Reading a minibinder interface on a DUF3303 domain protein, one mutation at a time

The target is a DUF3303 domain-containing protein from a Caldilineaceae bacterium, and the binder is a 93-residue helical minibinder. Everything below, structures and binding changes alike, comes from computer prediction; nothing has been measured at the bench.

The target sequence: MKFLIVSKPRGSILQNASPEAIQQGKDMIQQGMDKGIIEAAYGLVSGGSVWVVNVDSNESLATWLRRYKFIYVHDVEVTPITDLNDLLDGYISHRS

The starting binder: SEEEAKEKAEDIRNDLIFDAVLELLKEKAKEGKYEVDLDIVFDFAKKYIKTEYGLTLEDLGVNEEEFRELVKKALIFIEGFFSREYLRELANQ

In silico complex, binder last:
């Protein structure tokens, strides 16, 4: 299952963050990518981040969000997503 | 699987450590104190987890050095990304 996650800070966080804290965030992103949990991660130039995560259940998503820890300091929006071609193929099948 | 069970156990452990460190920093924020001694943080986190959940370091599957490193990671994150005002807000909820 894939989820689009948009995470935006509730204030100016990076101006106050230590280099060590930022490096921890980068290491966590790399670990999640190595495990195949994080498919993509992008920074929003205006602040915050956008993620595509792969998990096998709503419980696994909830676990990842707790590990993410930015839920304490960001407004986090979660949207289920799927491959657009697969979605369109499903529409074709229903109309046939 | 055995690997999924180990990963879940590590996530739970890391959550408990994070919550313990956050609780201490919330208490310090209520007092207007933001300087923390690492040894105080380590001792508080160990005691908090034992008191609240009945778990030792052995139960968590870590030795003293591993535990200290996880506590330090949690502390770095909270000090780096939580504002003093937000910590006080959390403490009053």
């Amino acid at each position: 299952m894939k989820f689009l996650i948009v995470s935006k800070p509730r204030g100016s966080i990076l101006q106050n963050a230590s280099p060590e804290a930022i490096q921890q965030g980068k290491d966590m992103i790399q670990q999640g990518m190595d495990k195949g949990i994080i498919e993509a991660a992008y920074g929003l130039v205006s602040g915050g981040s956008v993620w595509v995560v792969n998990v096998d259940s709503n419980e696994s998503l909830a676990t990842w969000l707790r590990r993410y820890k930015f839920i304490y300091v960001h407004d986090v929006e979660v949207t289920p997503i799927t491959d657009l071609n697969d979605l369109l193929d499903g529409y074709i099948s229903h109309r046939s | 699987s055995e690997e999924e069970a180990k990963e879940k156990a590590e996530d739970i452990r890391n959550d408990l450590i994070f919550d313990a460190v956050l609780e201490l920093l919330k208490e310090k924020a209520k007092e207007g104190k933001y300087e923390v001694d690492l040894d105080i943080v380590f001792d508080f986190a160990k005691k908090y987890i034992k008191t609240e959940y009945g778990l030792t370091l052995e139960d968590l599957g870590v030795n003293e050095e591993e535990f200290r490193e996880l506590v330090k990671k949690a502390l770095i994150f909270i000090e780096g990304f939580f504002s003093r005002e937000y910590l006080r807000e959390l403490a009053n909820q």

Three binder segments face the target in the starting model. On helix 1, Glu7, Asp11 and Asp15 form salt bridges with the target's basic residues Lys35, Arg66, Arg67 and Lys69, while Phe18 and Leu22 lie against its Tyr72. On helix 3, Ile76, Phe77 and Phe81 cover a mostly nonpolar stretch that includes the target's Ala17, Ala21 and Phe70. Past that helix, Phe82 in a loop and Tyr86 on helix 4 reach the target's Tyr72 and Val73. Each variant below is compared with the running best, which at first is the starting design.

In which direction does Asp15Trp/Ile76Phe push binding? Downward, according to the prediction, so the starting design stays the running best. Asp15, on helix 1, forms salt bridges with the target's Arg66 and Lys69; Ile76, on helix 3, sits against Glu20, Ala21 and Gln24. Neither new side chain gets a reliable placement. A likely factor is that tryptophan has no charge to offer the two basic residues, but this pair cannot say which mutation costs more.

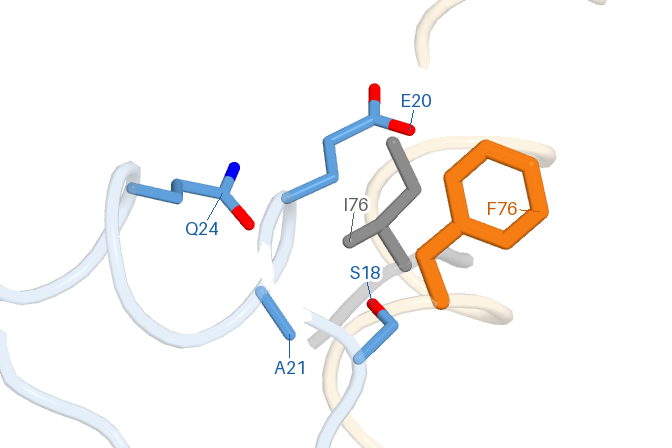
Ile76Phe in close-up, with the old side chain in gray, the new one in orange and the target's Ser18, Glu20, Ala21 and Gln24 in blue. Throughout, dashed lines are the polar contacts of just the one model drawn; the text follows the consensus of the predictions, so the two can differ.

Should we expect Ala74Tyr to leave binding to the target intact, or change it? Leave it about intact, the model predicts, and the mutation is not carried forward. Ala74, on helix 3, has no steady contact with the target. Tyr74 does find one, against Lys69, but elsewhere the salt bridge from Glu7 to Lys35 and the contact between Lys73 and Gln24 disappear. Perhaps the gain and the losses roughly cancel.

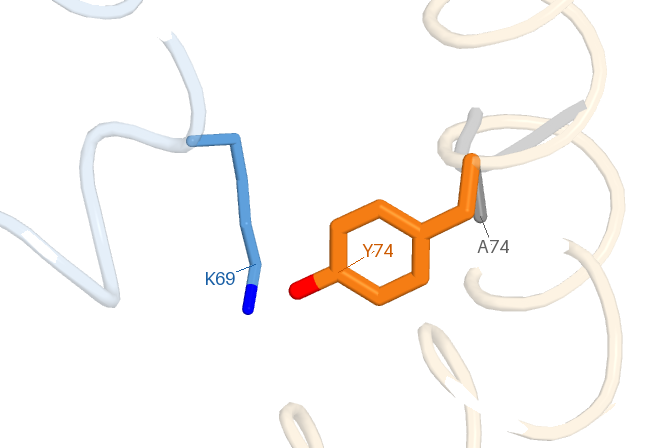
Ala74Tyr in close-up, with the target's Lys69 drawn.

After Asp15Leu, does binding to the target go down? Yes, it is predicted to go down, and the starting design remains the running best. This variant changes position 15 alone. Asp15 pairs with the target's Arg66 and Lys69, and the model cannot place Leu15 with any confidence. The probable reason is charge: leucine is nonpolar and cannot form a salt bridge with either residue.

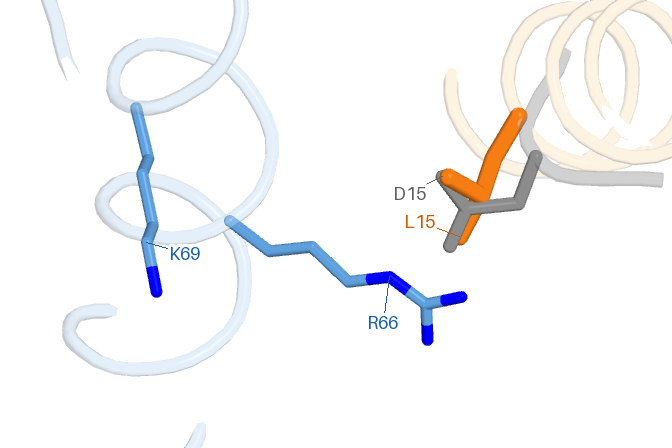
Asp15Leu in close-up, with the target's Arg66 and Lys69 drawn.

What happens to binding of the target when the binder carries Ile76Leu/Gly80Ala? Binding probably improves, and this variant becomes the running best. Both positions are on helix 3. Leu76 keeps the contacts Ile76 had, with Glu20, Ala21 and Gln24. Gly80 only grazes the target, whereas Ala80 rests against Ala21 and its backbone hydrogen-bonds with the backbone of Leu14. Nearby, Lys72 gains a salt bridge with Glu20, while Glu7 loses its own with Lys35. Alanine's extra methyl group may help fill the space beside Ala21, but the two mutations came together and the credit can't be divided.

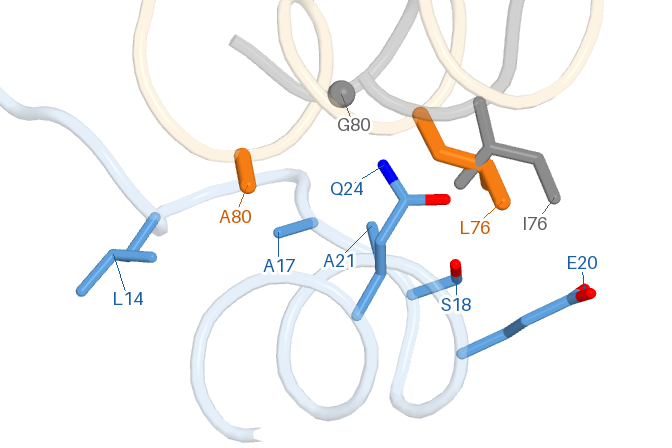
Ile76Leu and Gly80Ala in close-up, with the target's Leu14, Ala17, Ser18, Glu20, Ala21 and Gln24 drawn.

How would Glu79Lys change the binder's engagement with the target? It is predicted to weaken engagement severely, so the running best stands. In that design Glu79, on helix 3, touches Ala17 and Ala21, and its side chain hydrogen-bonds with both the backbone and the side chain of Ser18. Lys79 has no dependable position in the model. Swapping a negative side chain for a longer, positive one probably sacrifices the bonds to Ser18.

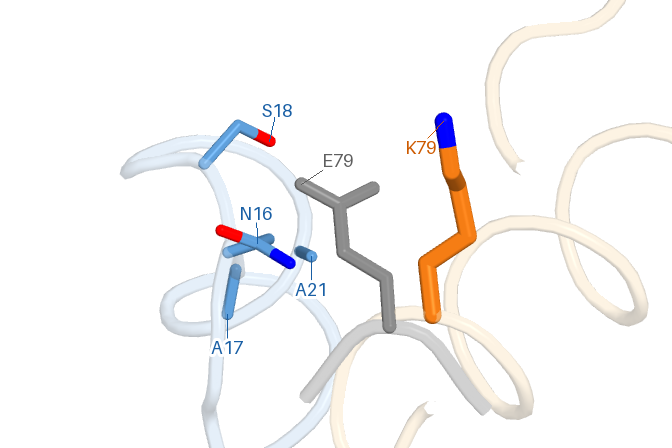
Glu79Lys in close-up, with the target's Asn16, Ala17, Ser18 and Ala21 drawn.

Should Phe77Glu go into the affinity-maturation round? No; it seems to undermine binding badly in the model, and it is left out of the running best. Phe77 sits in the middle of helix 3, against the target's Met28 and the side chain of Lys69. Glu77 cannot be placed with confidence. Glutamate might have been attracted to Lys69, but it lacks the nonpolar surface that phenylalanine lays on Met28, which is the likelier explanation for the loss.

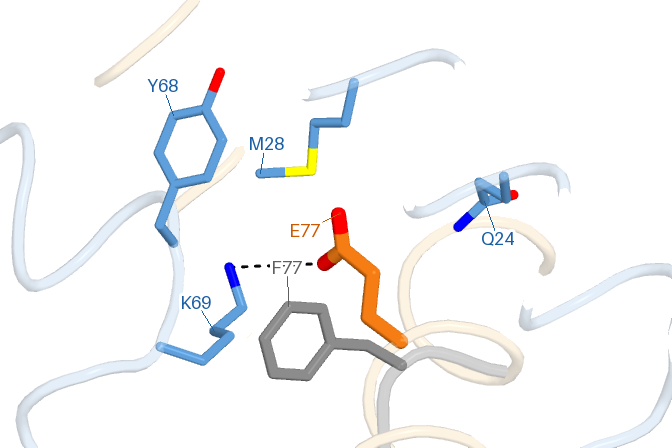
Phe77Glu in close-up, with the target's Gln24, Met28, Tyr68 and Lys69 drawn.

In which direction does Leu22Gln/Phe81Leu push binding? Steeply downward, by prediction, and the running best is unchanged. Leu22, on helix 1, rests on the target's Tyr72; Phe81, at the end of helix 3, rests on Leu14 and Gly25. Neither replacement has a trustworthy placement. One mutation brings a polar group to a nonpolar contact and the other trims an aromatic ring to a smaller side chain. Either could plausibly hurt, and this variant doesn't separate them.

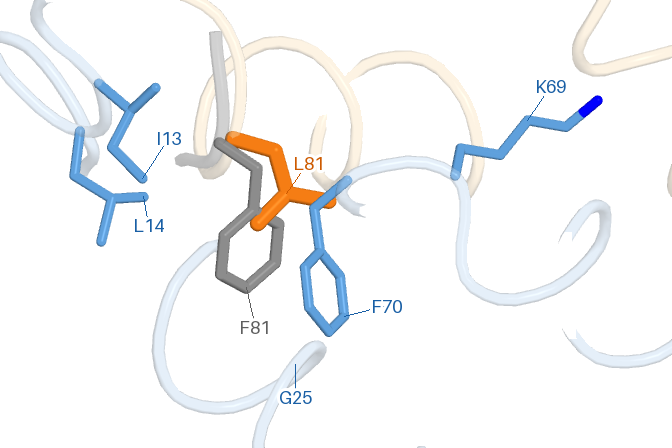
Phe81Leu in close-up, with the target's Ile13, Leu14, Gly25, Lys69 and Phe70 drawn.

Would Phe82Met leave binding intact, or change it? Change it for the better, the model predicts, and Met82 joins the running best. Position 82 lies in the loop after helix 3. Phenylalanine and methionine both touch the target's Tyr72 there, so the direct contact looks much the same. Around it, Tyr86 gains a contact with His74 while Phe77 loses Met28. Methionine is more flexible than phenylalanine and may settle more easily, but the contacts alone don't explain the improvement.

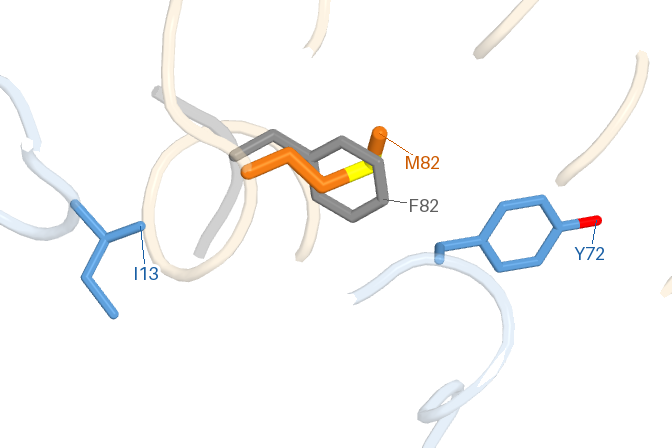
Phe82Met in close-up, with the target's Ile13 and Tyr72 drawn.

Is binding to the target going down after Ser83Ile? Yes, and by a wide margin in the prediction, so serine stays. Ser83, in the same loop, hydrogen-bonds through its side chain to the backbone of the target's Arg10 and sits against Gly11 and Ser12. Ile83 ends up with no placement worth trusting. Isoleucine's side chain cannot form hydrogen bonds, which probably accounts for at least part of the drop.

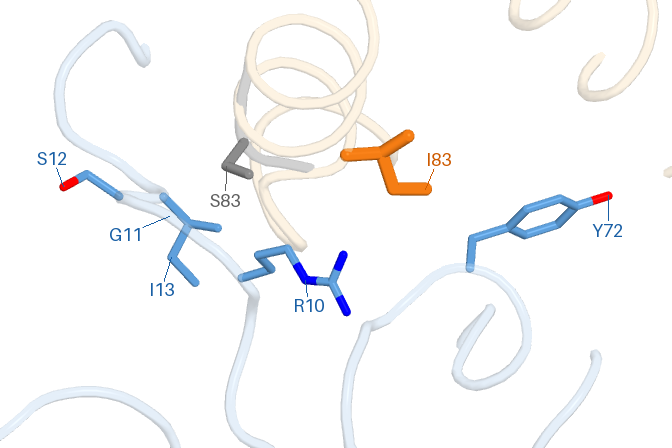
Ser83Ile in close-up, with the variant laid onto the earlier design's pose and the target's Arg10, Gly11, Ser12, Ile13 and Tyr72 drawn.

What happens to binding when the binder carries Tyr86Phe/Glu89Gln? Binding probably deteriorates sharply, and neither mutation is kept. Both residues are on helix 4. Tyr86 touches the target's Val73 and His74; Phe86 keeps only His74. Glu89 forms a salt bridge with Arg10, while Gln89 has no steady contact at all. Ser83 also loses its hydrogen bond to the backbone of Arg10. Glutamine is neutral, so the missing charge opposite Arg10 is a reasonable suspect, though the pair leaves each mutation's share unknown.

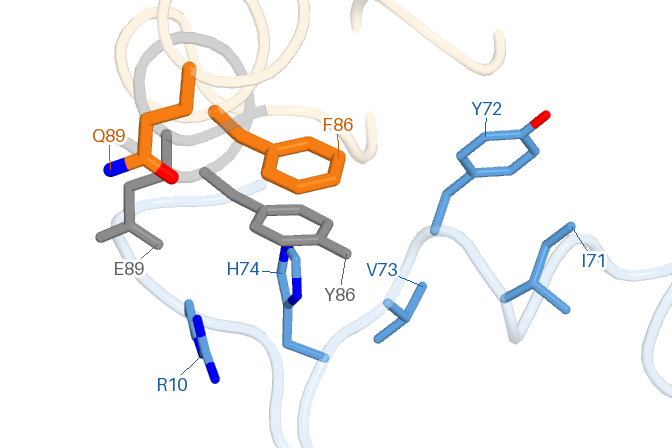
Tyr86Phe and Glu89Gln in close-up, with the target's Arg10, Ile71, Tyr72, Val73 and His74 drawn.

How would Glu79Pro change engagement with the target? It is predicted to weaken it greatly, and the running best keeps Glu79. The starting point is the same as for the lysine variant: contacts with Ala17 and Ala21, plus side-chain hydrogen bonds to Ser18. Pro79 is not confidently placed. Proline cannot replace those hydrogen bonds, and it also tends to disrupt a helix, so the damage may go beyond one lost side chain.

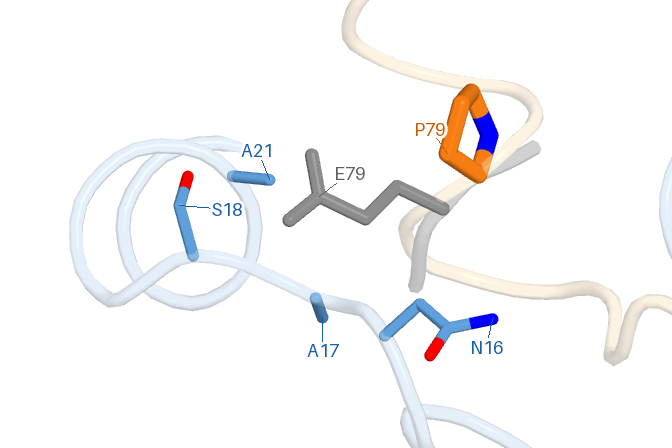
Glu79Pro in close-up, with the target's Asn16, Ala17, Ser18 and Ala21 drawn.

Should Leu76Glu/Glu79Arg go into the affinity-maturation round? No; the pair seems to undermine binding heavily in the model, and the running best stays put. On helix 3, Leu76 touches the target's Glu20, Ala21 and Gln24, and Glu79 holds Ser18. Neither new side chain has a dependable position. Glu76 would bring a negative charge close to the target's own Glu20, a probable source of repulsion. Arg79 reverses the charge at a position where lysine also fares badly, but the two effects are not separated here.

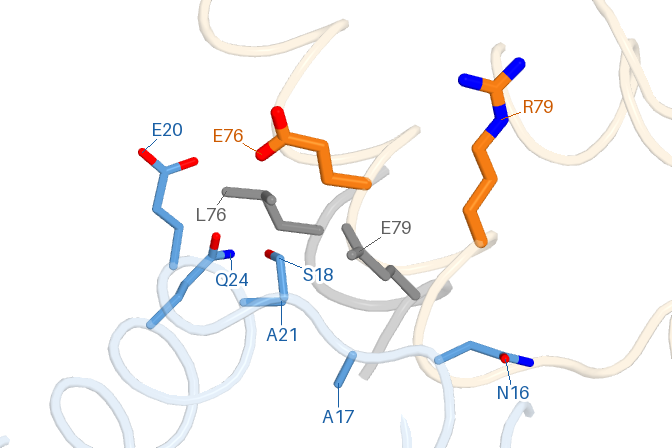
Leu76Glu and Glu79Arg in close-up, with the target's Asn16, Ala17, Ser18, Glu20, Ala21 and Gln24 drawn.

In which direction does Ala80Arg push binding? Far downward, the prediction says, and Ala80 is retained. This helix 3 residue sits against the target's Ala21, and its backbone hydrogen-bonds with that of Leu14. Arg80 gets no convincing placement. Arginine is much larger than alanine and charged, so it probably doesn't fit where the binder and target helices come this close.

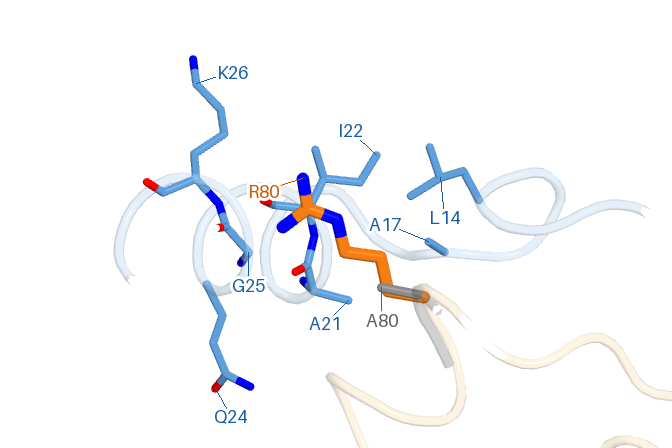
Ala80Arg in close-up, with the variant laid onto the earlier design's pose and the target's Leu14, Ala17, Ala21, Ile22, Gln24, Gly25 and Lys26 drawn.

Should we expect Phe18Thr to leave binding intact, or change it? Change it, much for the worse, in the model's estimate; the running best keeps phenylalanine. On helix 1, Phe18 lies against the target's Lys69 and Tyr72. Thr18 is not placed with confidence. Threonine is small and has no aromatic ring, so it likely leaves much of that surface uncovered.

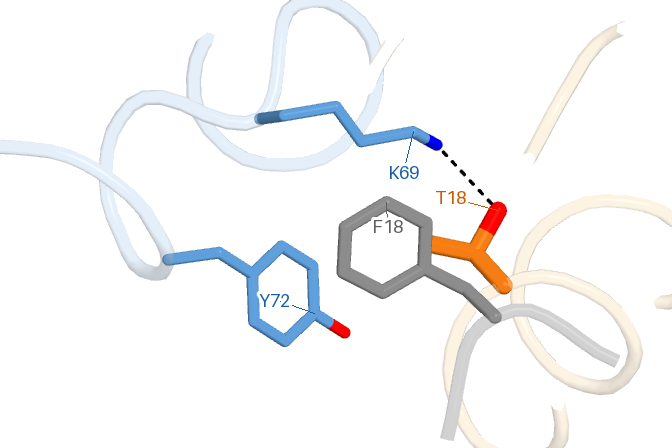
Phe18Thr in close-up, with the target's Lys69 and Tyr72 drawn.

After Tyr53Lys/Ala74Tyr, is binding to the target going down? No, it is predicted to go up instead, and by a large step, so both mutations enter the running best. Position 53, on helix 2, has no steady target contact before or after. Tyr74, on helix 3, again rests against Lys69, and Phe77 now reaches Met28, Phe70 and Val73. In exchange, Asp19 loses a hydrogen bond to Tyr72 and Leu22 loses its contact there. Ala74Tyr alone made little difference in the starting design, but the background has changed since then. The gain could come from Lys53, from the pairing or from that new background, and the contacts don't settle it.

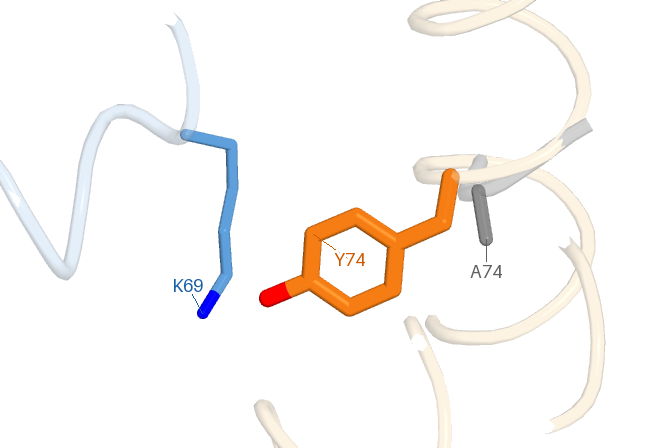
Ala74Tyr in close-up, with the target's Lys69 drawn.

What happens to binding when the binder carries Glu79Val/Arg84Val? Binding probably deteriorates severely, and the running best is unchanged. Glu79 has its hydrogen bonds to Ser18, and Arg84, on helix 4, sits against Asn16. Val79 merely brushes Leu14, and Val84 has no steady contact. The whole binder also shifts on the target, and Leu76 and Ala80 both lose Ala21. Valine's side chain cannot hydrogen-bond to Ser18, a likely contributor, although the double change and the shift blur the cause.

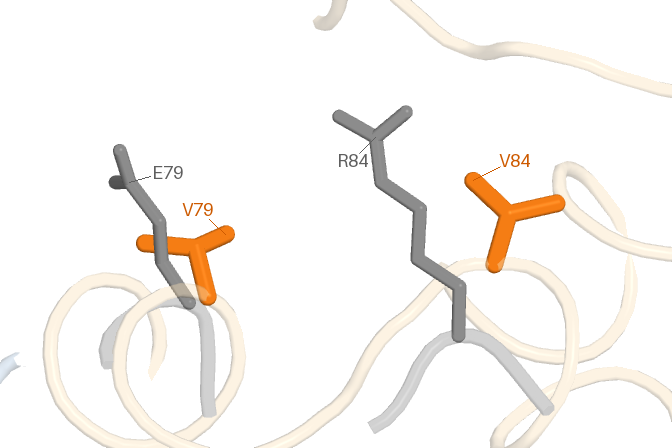
Glu79Val and Arg84Val in close-up, with the old binder laid onto the new pose and no target residue close enough to be drawn.

How would Met82Phe/Tyr86Ala change the binder's engagement with the target? It is predicted to weaken it strongly, so Met82 and Tyr86 stay. Phe82 keeps the loop's contact with Val73 and adds Lys69. Ala86, on helix 4, still touches Val73 but loses Arg10, to which Tyr86 had both a hydrogen bond and a packing contact. Alanine is too small and nonpolar to replace that, which may be the larger problem, but the pair doesn't prove it.

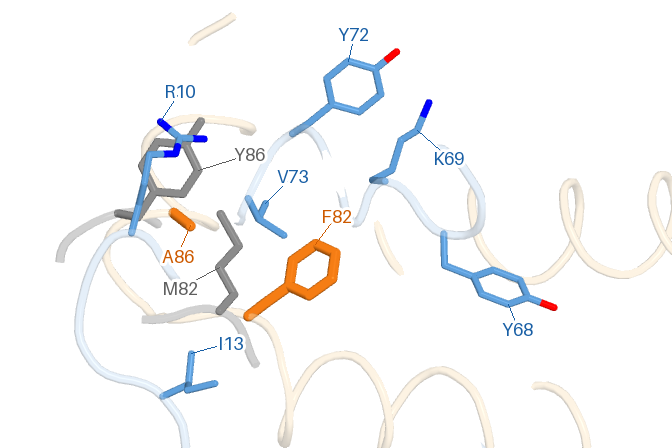
Met82Phe and Tyr86Ala in close-up, with the target's Arg10, Ile13, Tyr68, Lys69, Tyr72 and Val73 drawn.

Should Val71Ile go into the affinity-maturation round? Optional; binding seems essentially unaffected in the model, and the running best keeps valine. Residue 71, on helix 3, has no steady target contact with either side chain. The two are also alike, both nonpolar and differing by a single carbon, so a flat result is unsurprising.

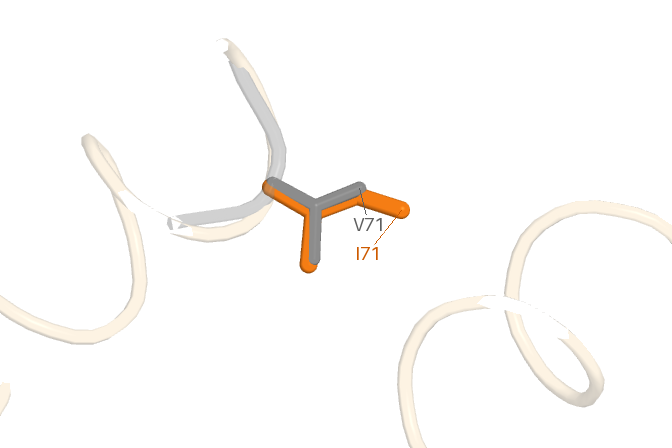
Val71Ile in close-up, with no target residue close enough to be drawn.

In which direction does Glu79His/Phe81Glu push binding? Strongly downward, by prediction, and neither mutation is adopted. His79 touches Asn16 but no longer hydrogen-bonds to Ser18. Glu81 keeps a contact with Phe70 and gains a side-chain hydrogen bond to His74, yet loses Gly25. Nearby, Phe77 loses Met28 and Ala80 loses Ala21. The new bond evidently doesn't make up for the rest, perhaps because glutamate puts a charge where a nonpolar ring had been. The two contributions remain tangled.

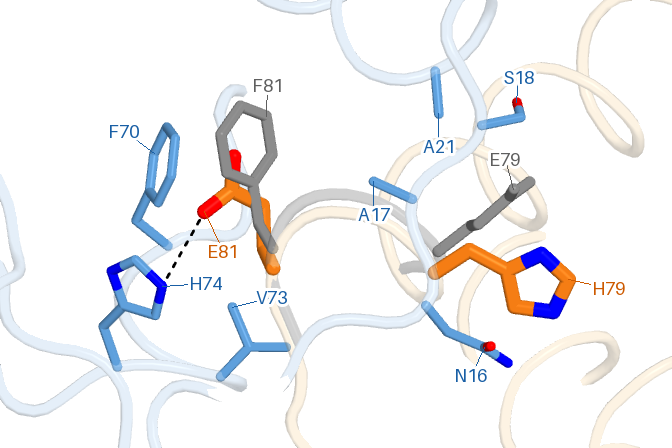
Glu79His and Phe81Glu in close-up, with the target's Asn16, Ala17, Ser18, Ala21, Phe70, Val73 and His74 drawn.

The overall best is therefore the design with Tyr53Lys, Ala74Tyr, Ile76Leu, Gly80Ala and Phe82Met. Its binding is predicted to be far better than the starting design's, and the model is confident of its interface.

The final binder: SEEEAKEKAEDIRNDLIFDAVLELLKEKAKEGKYEVDLDIVFDFAKKYIKTEKGLTLEDLGVNEEEFRELVKKYLLFIEAFMSREYLRELANQ

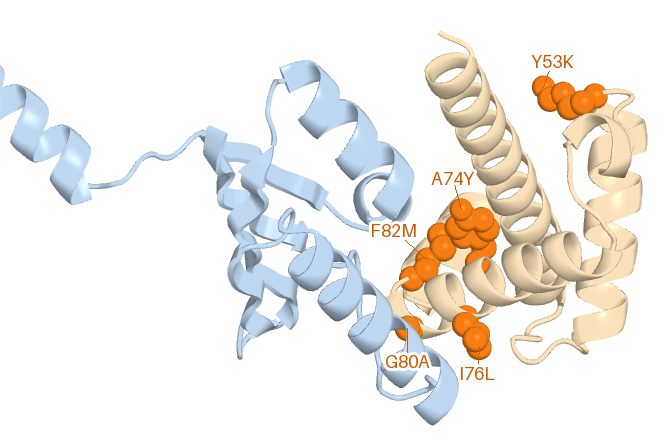
The whole final complex, with the target in pale blue, the binder in pale orange and the side chains that differ from the start as orange spheres.

So what does this target want from a binder? The predictions favor helix 3 as the core of the interface. Position 77 needs a large nonpolar side chain over Met28, Lys69, Phe70 and Val73; glutamate there is very costly. Position 79 wants glutamate, bonded to Ser18. Lysine and proline each fail badly on their own, and arginine, valine and histidine fail in pairs. Position 80 wants something small: arginine is a poor choice, while alanine over glycine looks helpful but was only tried alongside Ile76Leu. Leucine suits position 76, with phenylalanine and glutamate doing poorly in pairs. Phenylalanine at 81 also looks worth keeping, on paired evidence only.

On helix 1, the predictions favor an acid at position 15 facing the target's basic patch, and an aromatic at 18 against Lys69 and Tyr72. In the loop, methionine is preferred to phenylalanine at 82, and serine at 83 keeps its bond to the backbone of Arg10. On helix 4, Tyr86 and Glu89 both appear to help hold Arg10, though neither was tested alone.

Away from these contacts, the choice is looser. Position 71 tolerates isoleucine. Tyr74 and Lys53 belong to the largest single gain, but how they share it is still open. Above all, the predictions warn against charge on the nonpolar face of helix 3, bulk at position 80, and anything that gives up the bonds to Ser18.